How do you get a small helical binder to cover a patch of tyrosines and alanines while also satisfying the arginines, lysines and glutamines around it? That was the problem at this site on a transcriptional regulator from the TACK group of archaea.

Target sequence: MLTPYEVIVKSALPAIRGLLVRELYTKYGFKQIEIAESLHITQAAVSYYLTYSRGKYIDMLMKHDDILEMIYKLAEDVNNRRLELTELMIRINNIIVVMMKKKYLCDLHKILEPNIDVNNCNLCPEISSHLQT

Starting minibinder, 75 residues: MDEFKKELSKAKSIEEIVAVAAKYLQKADRDLDDDEDLMEATKAIMEQVKNFAKNNGFDVDEVLDELEEELFEDQ

Co-folded model of the target and the binder:
């Protein structure tokens, strides 16, 4: 059984990164090296994310308009100004906290552990109740 | 590509698949200057990796999890 943090690392986080990379490349016309510099990751990681290899997690993320708006705003901010690594990490953390508070991780959790019963679980909202966004 | 496929075909574990995939993704990054050439190369590499894992009974999601860790660690 995976903890919420394991679900985040295996699904939500790569989906957020993948969508952010894709938005910078397709909407804002960044070259891959510029994305790598802006997001503080390797160019090999950028190229990997552009393959859409985590598409199923990205597709689940895209069902939540409020999460999408946060990601799109982050991409817009990256395009308008260079964000320091700390600010970028805070912005990504805030997206994850919103997903926890709103129980958006449950669909991702089911992909990772198909037999889990998420309908009666209140774990993510409870562990995130003290976190600020 | 032929050399990549030969090395991949020898892999017998997720760790070996990931090592080969990361090697050739990083090689493409070093060798190709054009974004479209790089995208085509990495797309081809990832299709071969996913197909090999699937055809040989390896969990594709676990392969991708470990590959992402390998690529991200080179920051």
């Amino acid at each position: 059984m995976l903890t919420p943090y394991e679900v985040i690392v295996k699904s939500a986080l790569p989906a957020i990164r993948g969508l952010l990379v894709r938005e910078l490349y397709t909407k804002y016309g960044f070259k891959q090296i510029e994305i790598a510099e802006s997001l503080h990751i390797t160019q090999a990681a950028v190229s990997y994310y552009l393959t859409y290899s985590r598409g199923k997690y990205i597709d689940m993320l895209m069902k939540h308009d409020d999460i999408l708006e946060m990601i799109y705003k982050l991409a817009e901010d990256v395009n308008n100004r260079r964000l320091e690594l700390t600010e970028l990490m805070i912005r990504i953390n805030n997206i994850i906290v919103v997903m926890m508070k709103k129980k958006y991780l449950c669909d991702l959790h089911k992909i990772l552990e198909p037999n889990i019963d998420v309908n009666n679980c209140n774990l993510c909202p409870e562990i995130s109740s003290h976190l600020q966004t | 590509m032929d050399e990549f496929k030969k090395e991949l075909s020898k892999a017998k574990s997720i760790e070996e698949i990931v090592a080969v995939a990361a090697k050739y993704l990083q090689k493409a990054d070093r060798d190709l200057d054009d974004d479209e050439d790089l995208m085509e190369a990495t797309k081809a590499i990832m299709e071969q990796v996913k197909n090999f894992a699937k055809n040989n009974g390896f969990d594709v999601d676990e392969v991708l999890d470990e590959l992402e860790e390998e690529l991200f660690e080179d920051q």

All structures here were predicted, and the binding verdicts were computed from them, with nothing measured. At the start, binder helix 3 ran past target Q32, S47 and L50, while helix 4 covered target A44, A45 and Y48. Each mutant was made from the best design so far, which I call the working design.

Mutant 1 changed D to Y at position 35, E to W at 68, F to D at 72 and Q to S at 75. My read: probably a large loss in predicted affinity. Binder E68 had hydrogen-bonded to target Y48 and paired with target R54, a salt bridge tryptophan cannot make. No reliable pose emerged, so the new contacts were unknown.

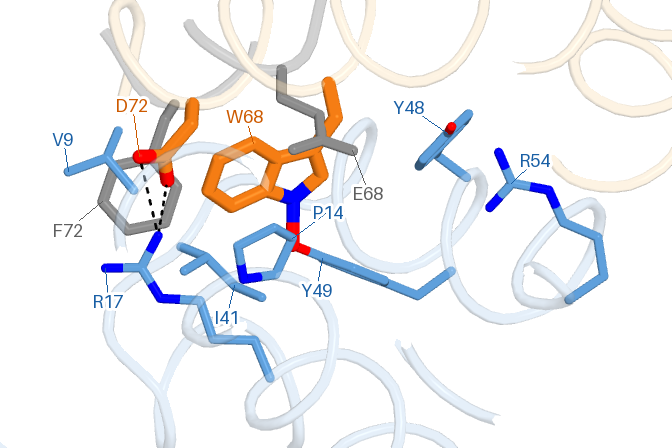
E to W at position 68 and F to D at 72 near target R17, Y48 and R54, with old side chains gray, new ones orange and target residues blue. Throughout, dashed lines are the polar contacts of just the one model drawn; the discussion ignores those that don't recur across predictions.

Mutant 2 carried L to F at position 38, L to M at 67, E to F at 68 and F to V at 72. With these present, the binder's hold was expected to loosen greatly. It could not be placed confidently. Losing the charge at 68 and the ring that had lain against target R17 and I41 may both have hurt.

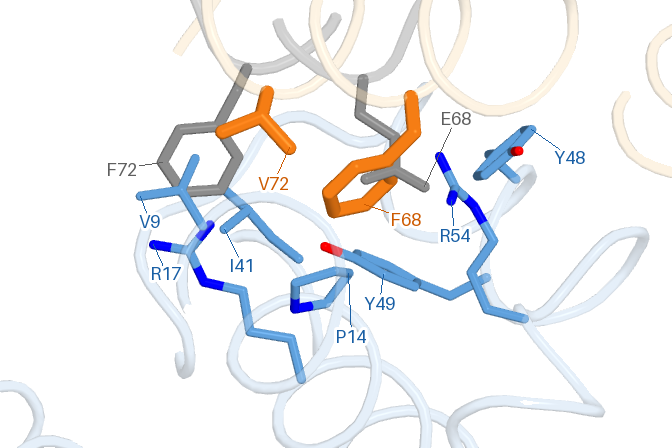
E to F at position 68 and F to V at 72, with target R17, I41 and Y48.

Introducing M to L at position 39 and D to G at 65, in mutant 3, raised predicted affinity. Leucine kept methionine's contact with target L50 but dropped Y25, and glycine gave up salt bridges to target K10 and R54. Elsewhere, binder D29 gained a hydrogen bond to target Q43, and binder T42 reached target T51. Perhaps the helices settled better, though the local losses did not explain a gain. This became the working design.

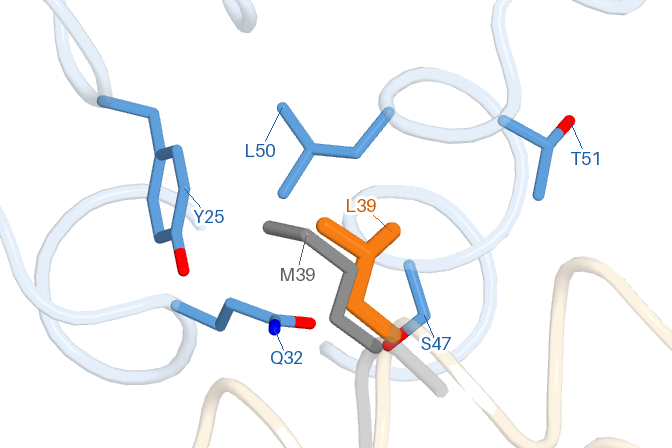
M to L at position 39 beside target Y25, L50 and T51.

Mutant 4, L to I at position 39 and T to V at 42: much weaker predicted binding. Position 39 traded target L50 for Y25 and T51, while valine kept threonine's neighbors, target S47 and T51. Either the altered branching or the missing hydroxyl could have been responsible.

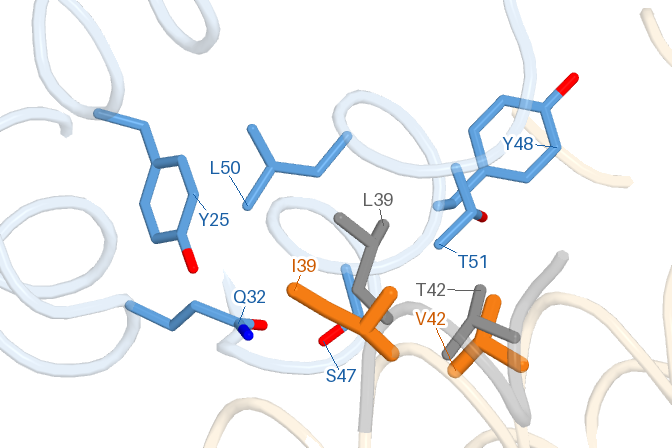
L to I at position 39 and T to V at 42, with target Y25, S47, L50 and T51.

When introduced in mutant 5, L to V at position 39 and E to Q at 68 severely impaired modelled binding. No dependable pose remained. Glutamine is about glutamate's size but cannot form its salt bridge to target R54, and valine may have been too short to reach target L50.

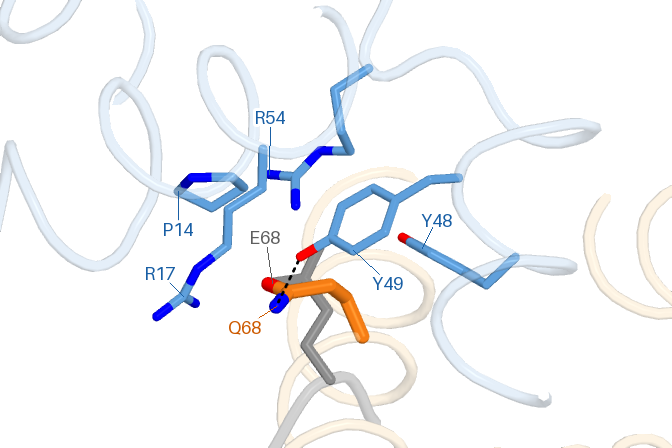
E to Q at position 68 near target R17, Y48 and R54.

Mutant 6 combined T to I at position 42, K to R at 50, D to N at 61 and F to M at 72. I read the prediction as a large loss in affinity. Binder R50 gained a hydrogen bond to target S53, but N61 lost the salt bridges to target R54 and K56. Where phenylalanine had touched target R17, I41, A45 and Y49, methionine kept only I41.

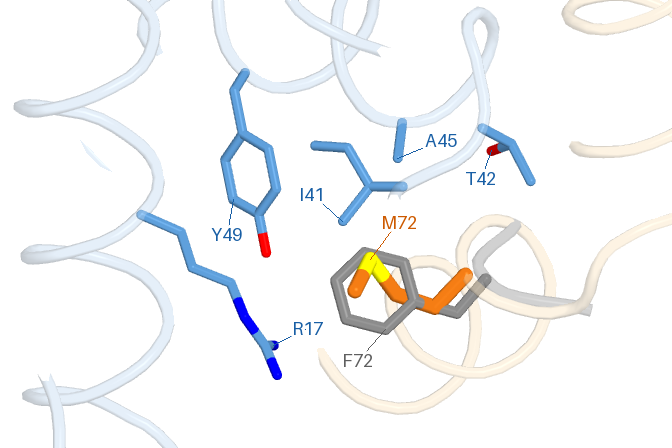
F to M at position 72 among target R17, I41, A45 and Y49.

With L to M at position 39, L to S at 67, E to W at 68 and F to Q at 72, mutant 7 was predicted to hold far more loosely. Its placement was uncertain. Binder L67 and E68 had both rested on target Y48, so I suspect that ring lost much of its cover.

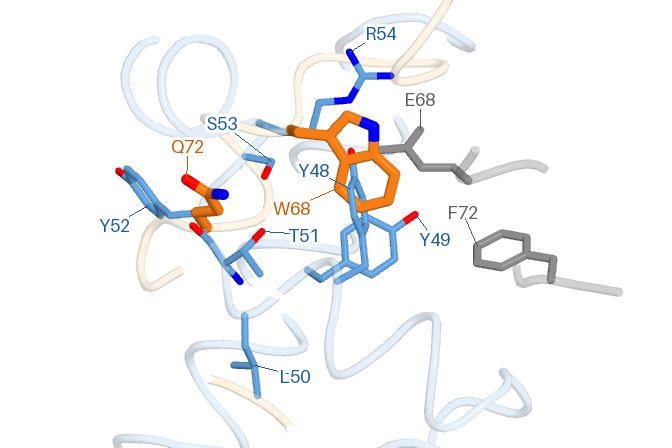
E to W at position 68 and F to Q at 72, overlaid on the earlier design's pose, with target Y48, Y49 and R54.

In mutant 8, introducing D to N at position 29, L to I at 38, M to I at 46 and F to L at 72 raised computed affinity. Binder N29 exchanged a hydrogen bond to target Q43 for one to S47, and lay against target Q43 and A44. The others made do with less: I38 drew back from target Q32, I46 kept target Y48 but lost T51, and L72 kept target I41 and A45. No single mutation could be credited, and all four entered the working design.

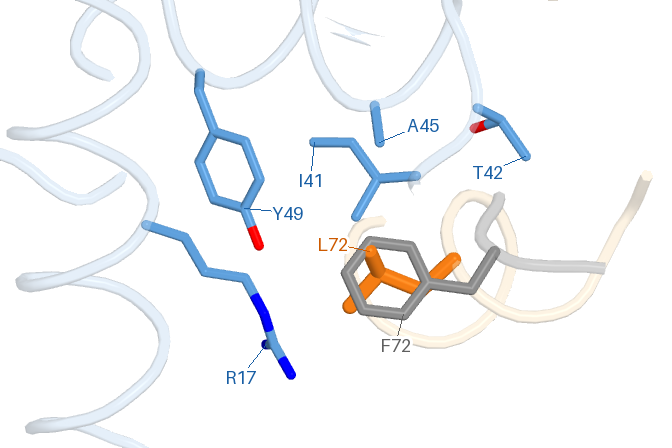
F to L at position 72, with target R17, I41, A45 and Y49.

Mutant 9, I to M at position 38, L to Y at 39, D to N at 61 and L to I at 71: weaker predicted binding. Binder I71 kept leucine's contacts, and positions 38 and 39 added packing. However, N61 made only hydrogen bonds to target R54 and K56, plausibly a poor exchange for salt bridges.

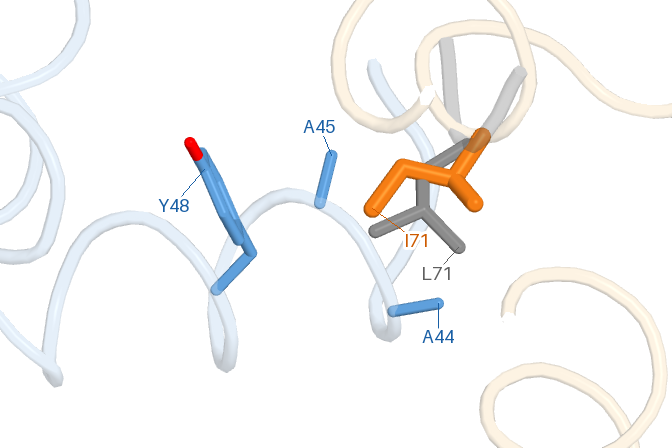
L to I at position 71 against target A44, A45 and Y48.

Mutant 10 changed L to A at position 64, E to L at 69, L to F at 72 and D to Q at 74. My read was a loss in modelled affinity. Phenylalanine regained target R17 and Y49, but binder D61, though unchanged, lost its bonds to target R54 and Y57. Extra contact at one end of helix 4 may have cost the other end.

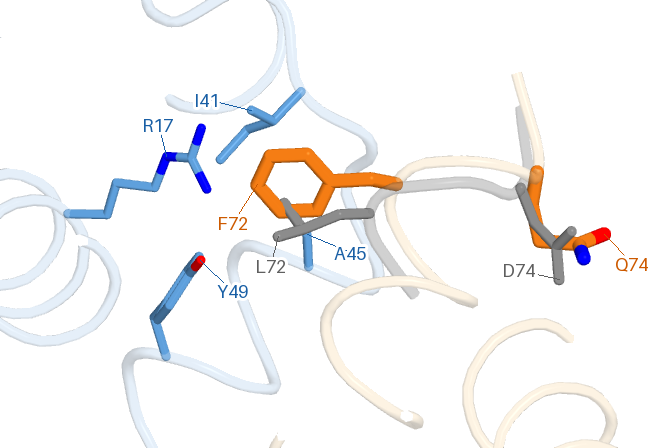
L to F at position 72 and D to Q at 74, with target R17, I41 and Y49.

Given D to L at position 35 and L to N at 64, mutant 11's grip was expected to loosen sharply. No trustworthy pose was found. Binder D35 had hydrogen-bonded to the backbone of target Q32, which a leucine side chain cannot do, although a polar residue at 64 may also have hurt.

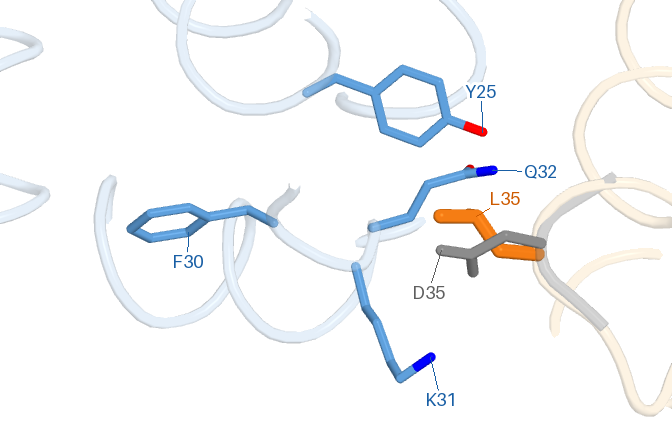
D to L at position 35, overlaid on the earlier design's pose, near target K31 and Q32.

Introducing E to R at position 68 and L to E at 71 greatly lowered mutant 12's predicted affinity. Arginine still lay against target P14, Y48 and Y49, but lost glutamate's salt bridges to target R17 and R54 and its hydrogen bond to Y49. Binder E71 no longer touched target Y48. Both looked like mismatches: a positive charge among arginines, and an acid on a nonpolar patch.

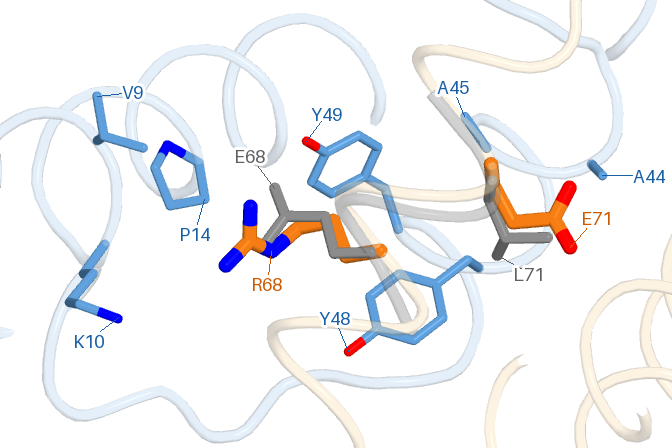
E to R at position 68 and L to E at 71, with target P14, A44, A45 and Y48.

Mutant 13, L to A at position 39 and D to N at 61: far weaker computed binding. Alanine fell short of target L50, and asparagine lost the links to target R54, K56 and Y57. Helices 3 and 4 each seemed to lose a foothold.

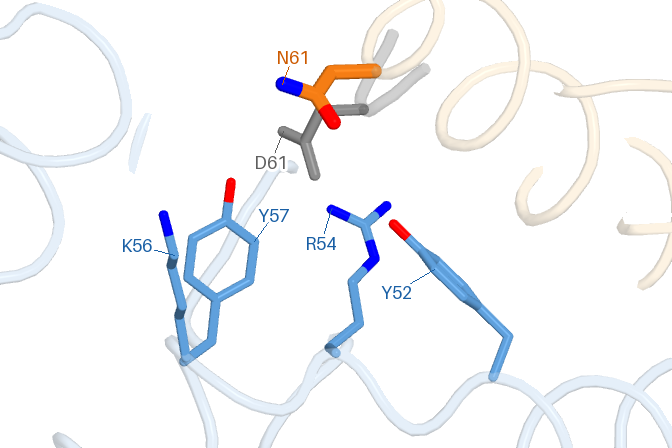
D to N at position 61 near target Y52, R54, K56 and Y57.

When placed in mutant 14, D to H at position 35, E to I at 36, L to S at 72 and Q to S at 75 badly impaired predicted binding. Histidine still touched target Q32, but without aspartate's hydrogen bonds. Binder S72 only grazed target I41 and A45, probably being too small and polar to replace leucine.

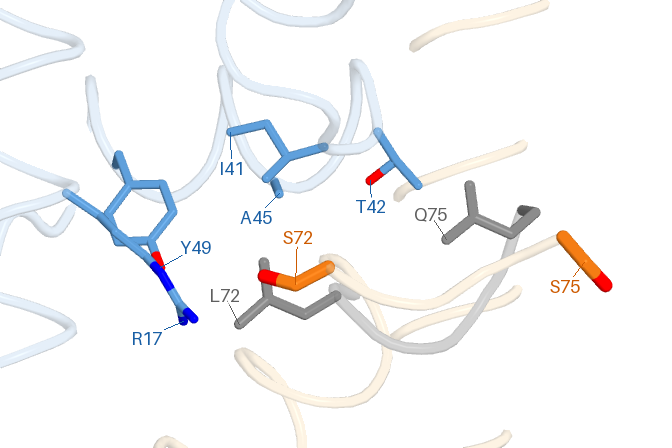
L to S at position 72 and Q to S at 75, with target I41, T42 and A45.

Mutant 15 carried N to R at position 29, D to E at 35, L to A at 39 and I to A at 46. My read: probably a steep fall in predicted affinity. Arginine hydrogen-bonded to target Q32, Q43 and S47, yet the alanines abandoned target L50 and Y48, and binder D61 lost its salt bridge to target R54. The added polar contacts apparently could not compensate.

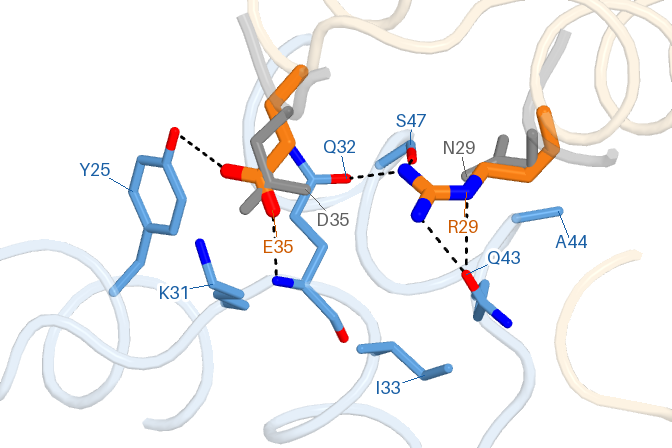
N to R at position 29 and D to E at 35, with target Y25, Q32, Q43 and S47.

With I to L at position 38 and L to A at 71 present, mutant 16's hold was predicted to loosen. Binder L38 sat more closely against target Q32, Q43 and S47, but A71 no longer reached target Y48. That gap, along with contacts lost by binder D61, likely outweighed the gain.

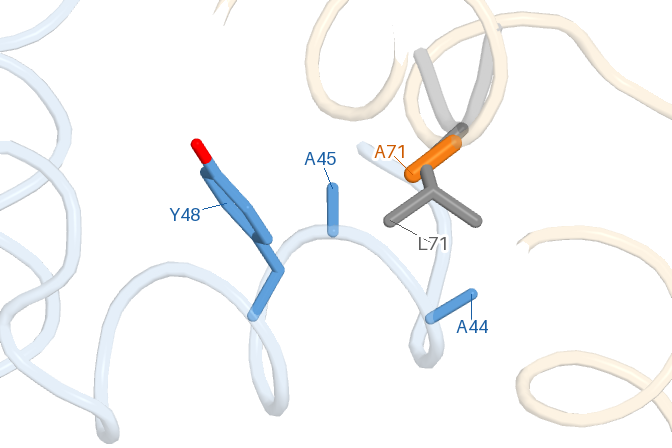
L to A at position 71 beside target A44, A45 and Y48.

Introducing N to Y at position 29 and G to Q at 65, in mutant 17, lowered modelled affinity. Tyrosine kept target Q43 but lost A44 and the hydrogen bond to S47, perhaps because of its bulk. Glutamine gained a hydrogen bond to target K10, while binder D61 lost its bonds to target R54 and Y57.

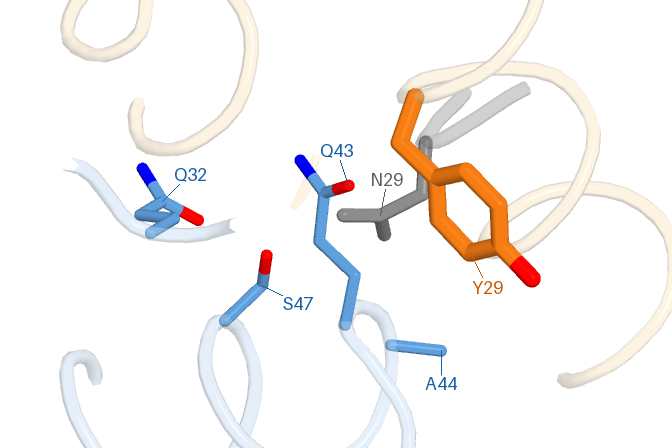
N to Y at position 29 near target Q43, A44 and S47.

Mutant 18, L to I at position 64 and G to L at 65: weaker predicted binding. Position 64 swapped a backbone hydrogen bond to target Y48 for packing, and L65 reached target K10. Binder D61 again let go of target R54 and Y57, suggesting a shift in how helix 4 sat.

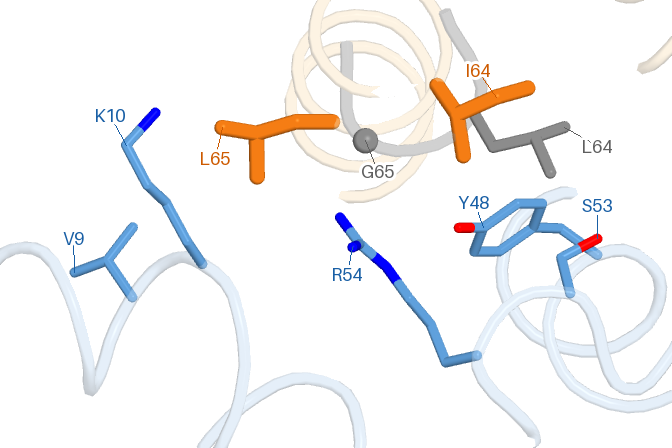
L to I at position 64 and G to L at 65, with target K10, Y48 and R54.

When introduced in mutant 19, D to E at position 35, E to Q at 66, L to A at 71 and D to P at 74 impaired computed binding. Binder E35 preserved aspartate's contacts and added a hydrogen bond to target Q32. Binder A71 kept its backbone bond to target T42 but lost target A44, A45 and Y48, making it my main suspect.

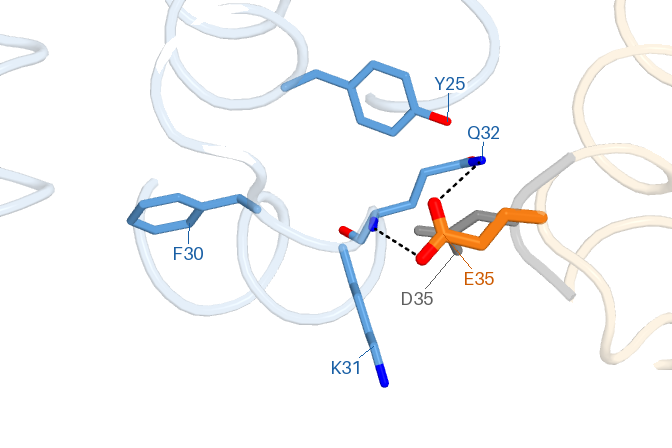
D to E at position 35 beside target K31 and Q32.

The best design overall was mutant 8, predicted to bind far better than the start. It carried D to N at position 29, L to I at 38, M to L at 39, M to I at 46, D to G at 65 and F to L at 72.

Final sequence: MDEFKKELSKAKSIEEIVAVAAKYLQKANRDLDDDEDILEATKAIIEQVKNFAKNNGFDVDEVLGELEEELLEDQ

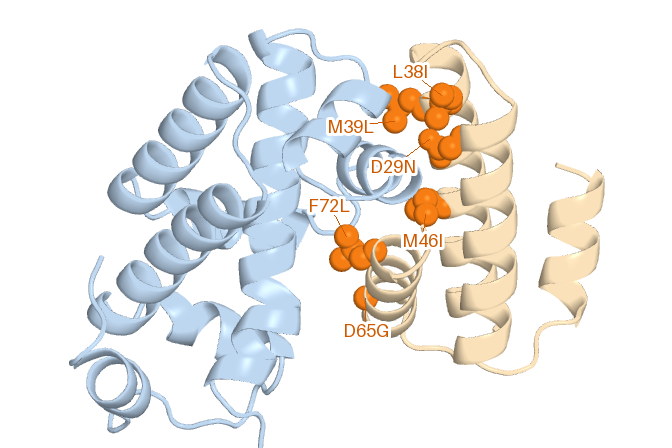
The final complex, with the target pale blue, the binder pale orange and side chains that differ from the start as orange spheres.

So what did this target want? Mutations always came in groups, so the preference at each position is an inference. On helix 4, the predictions favored two acids facing the basic residues: binder E68 for target R17 and R54, and binder D61 for target R54 and K56. They also favored aliphatic cover for target Y48 from binder I46, L67 and L71, with L71 extending over target A44 and A45. Position 72 suited a sizable hydrophobic residue against target I41, leucine in the best design.

Along the rest of the interface, the predictions favored compact polar residues: binder N29 at target Q43 and S47, binder D35 at the backbone of target Q32, and binder T42 against target S47 and T51. Leucine at 39 supplied the contact with target L50, and position 65 could do without a side chain.

The changes to avoid, going by these predictions, were removing the acids at 35, 61 or 68, shrinking 39, 46 or 71 to alanine, and making 67, 71 or 72 polar. New contacts often came at the expense of binder D61's, so check what the whole interface lost before counting a local gain.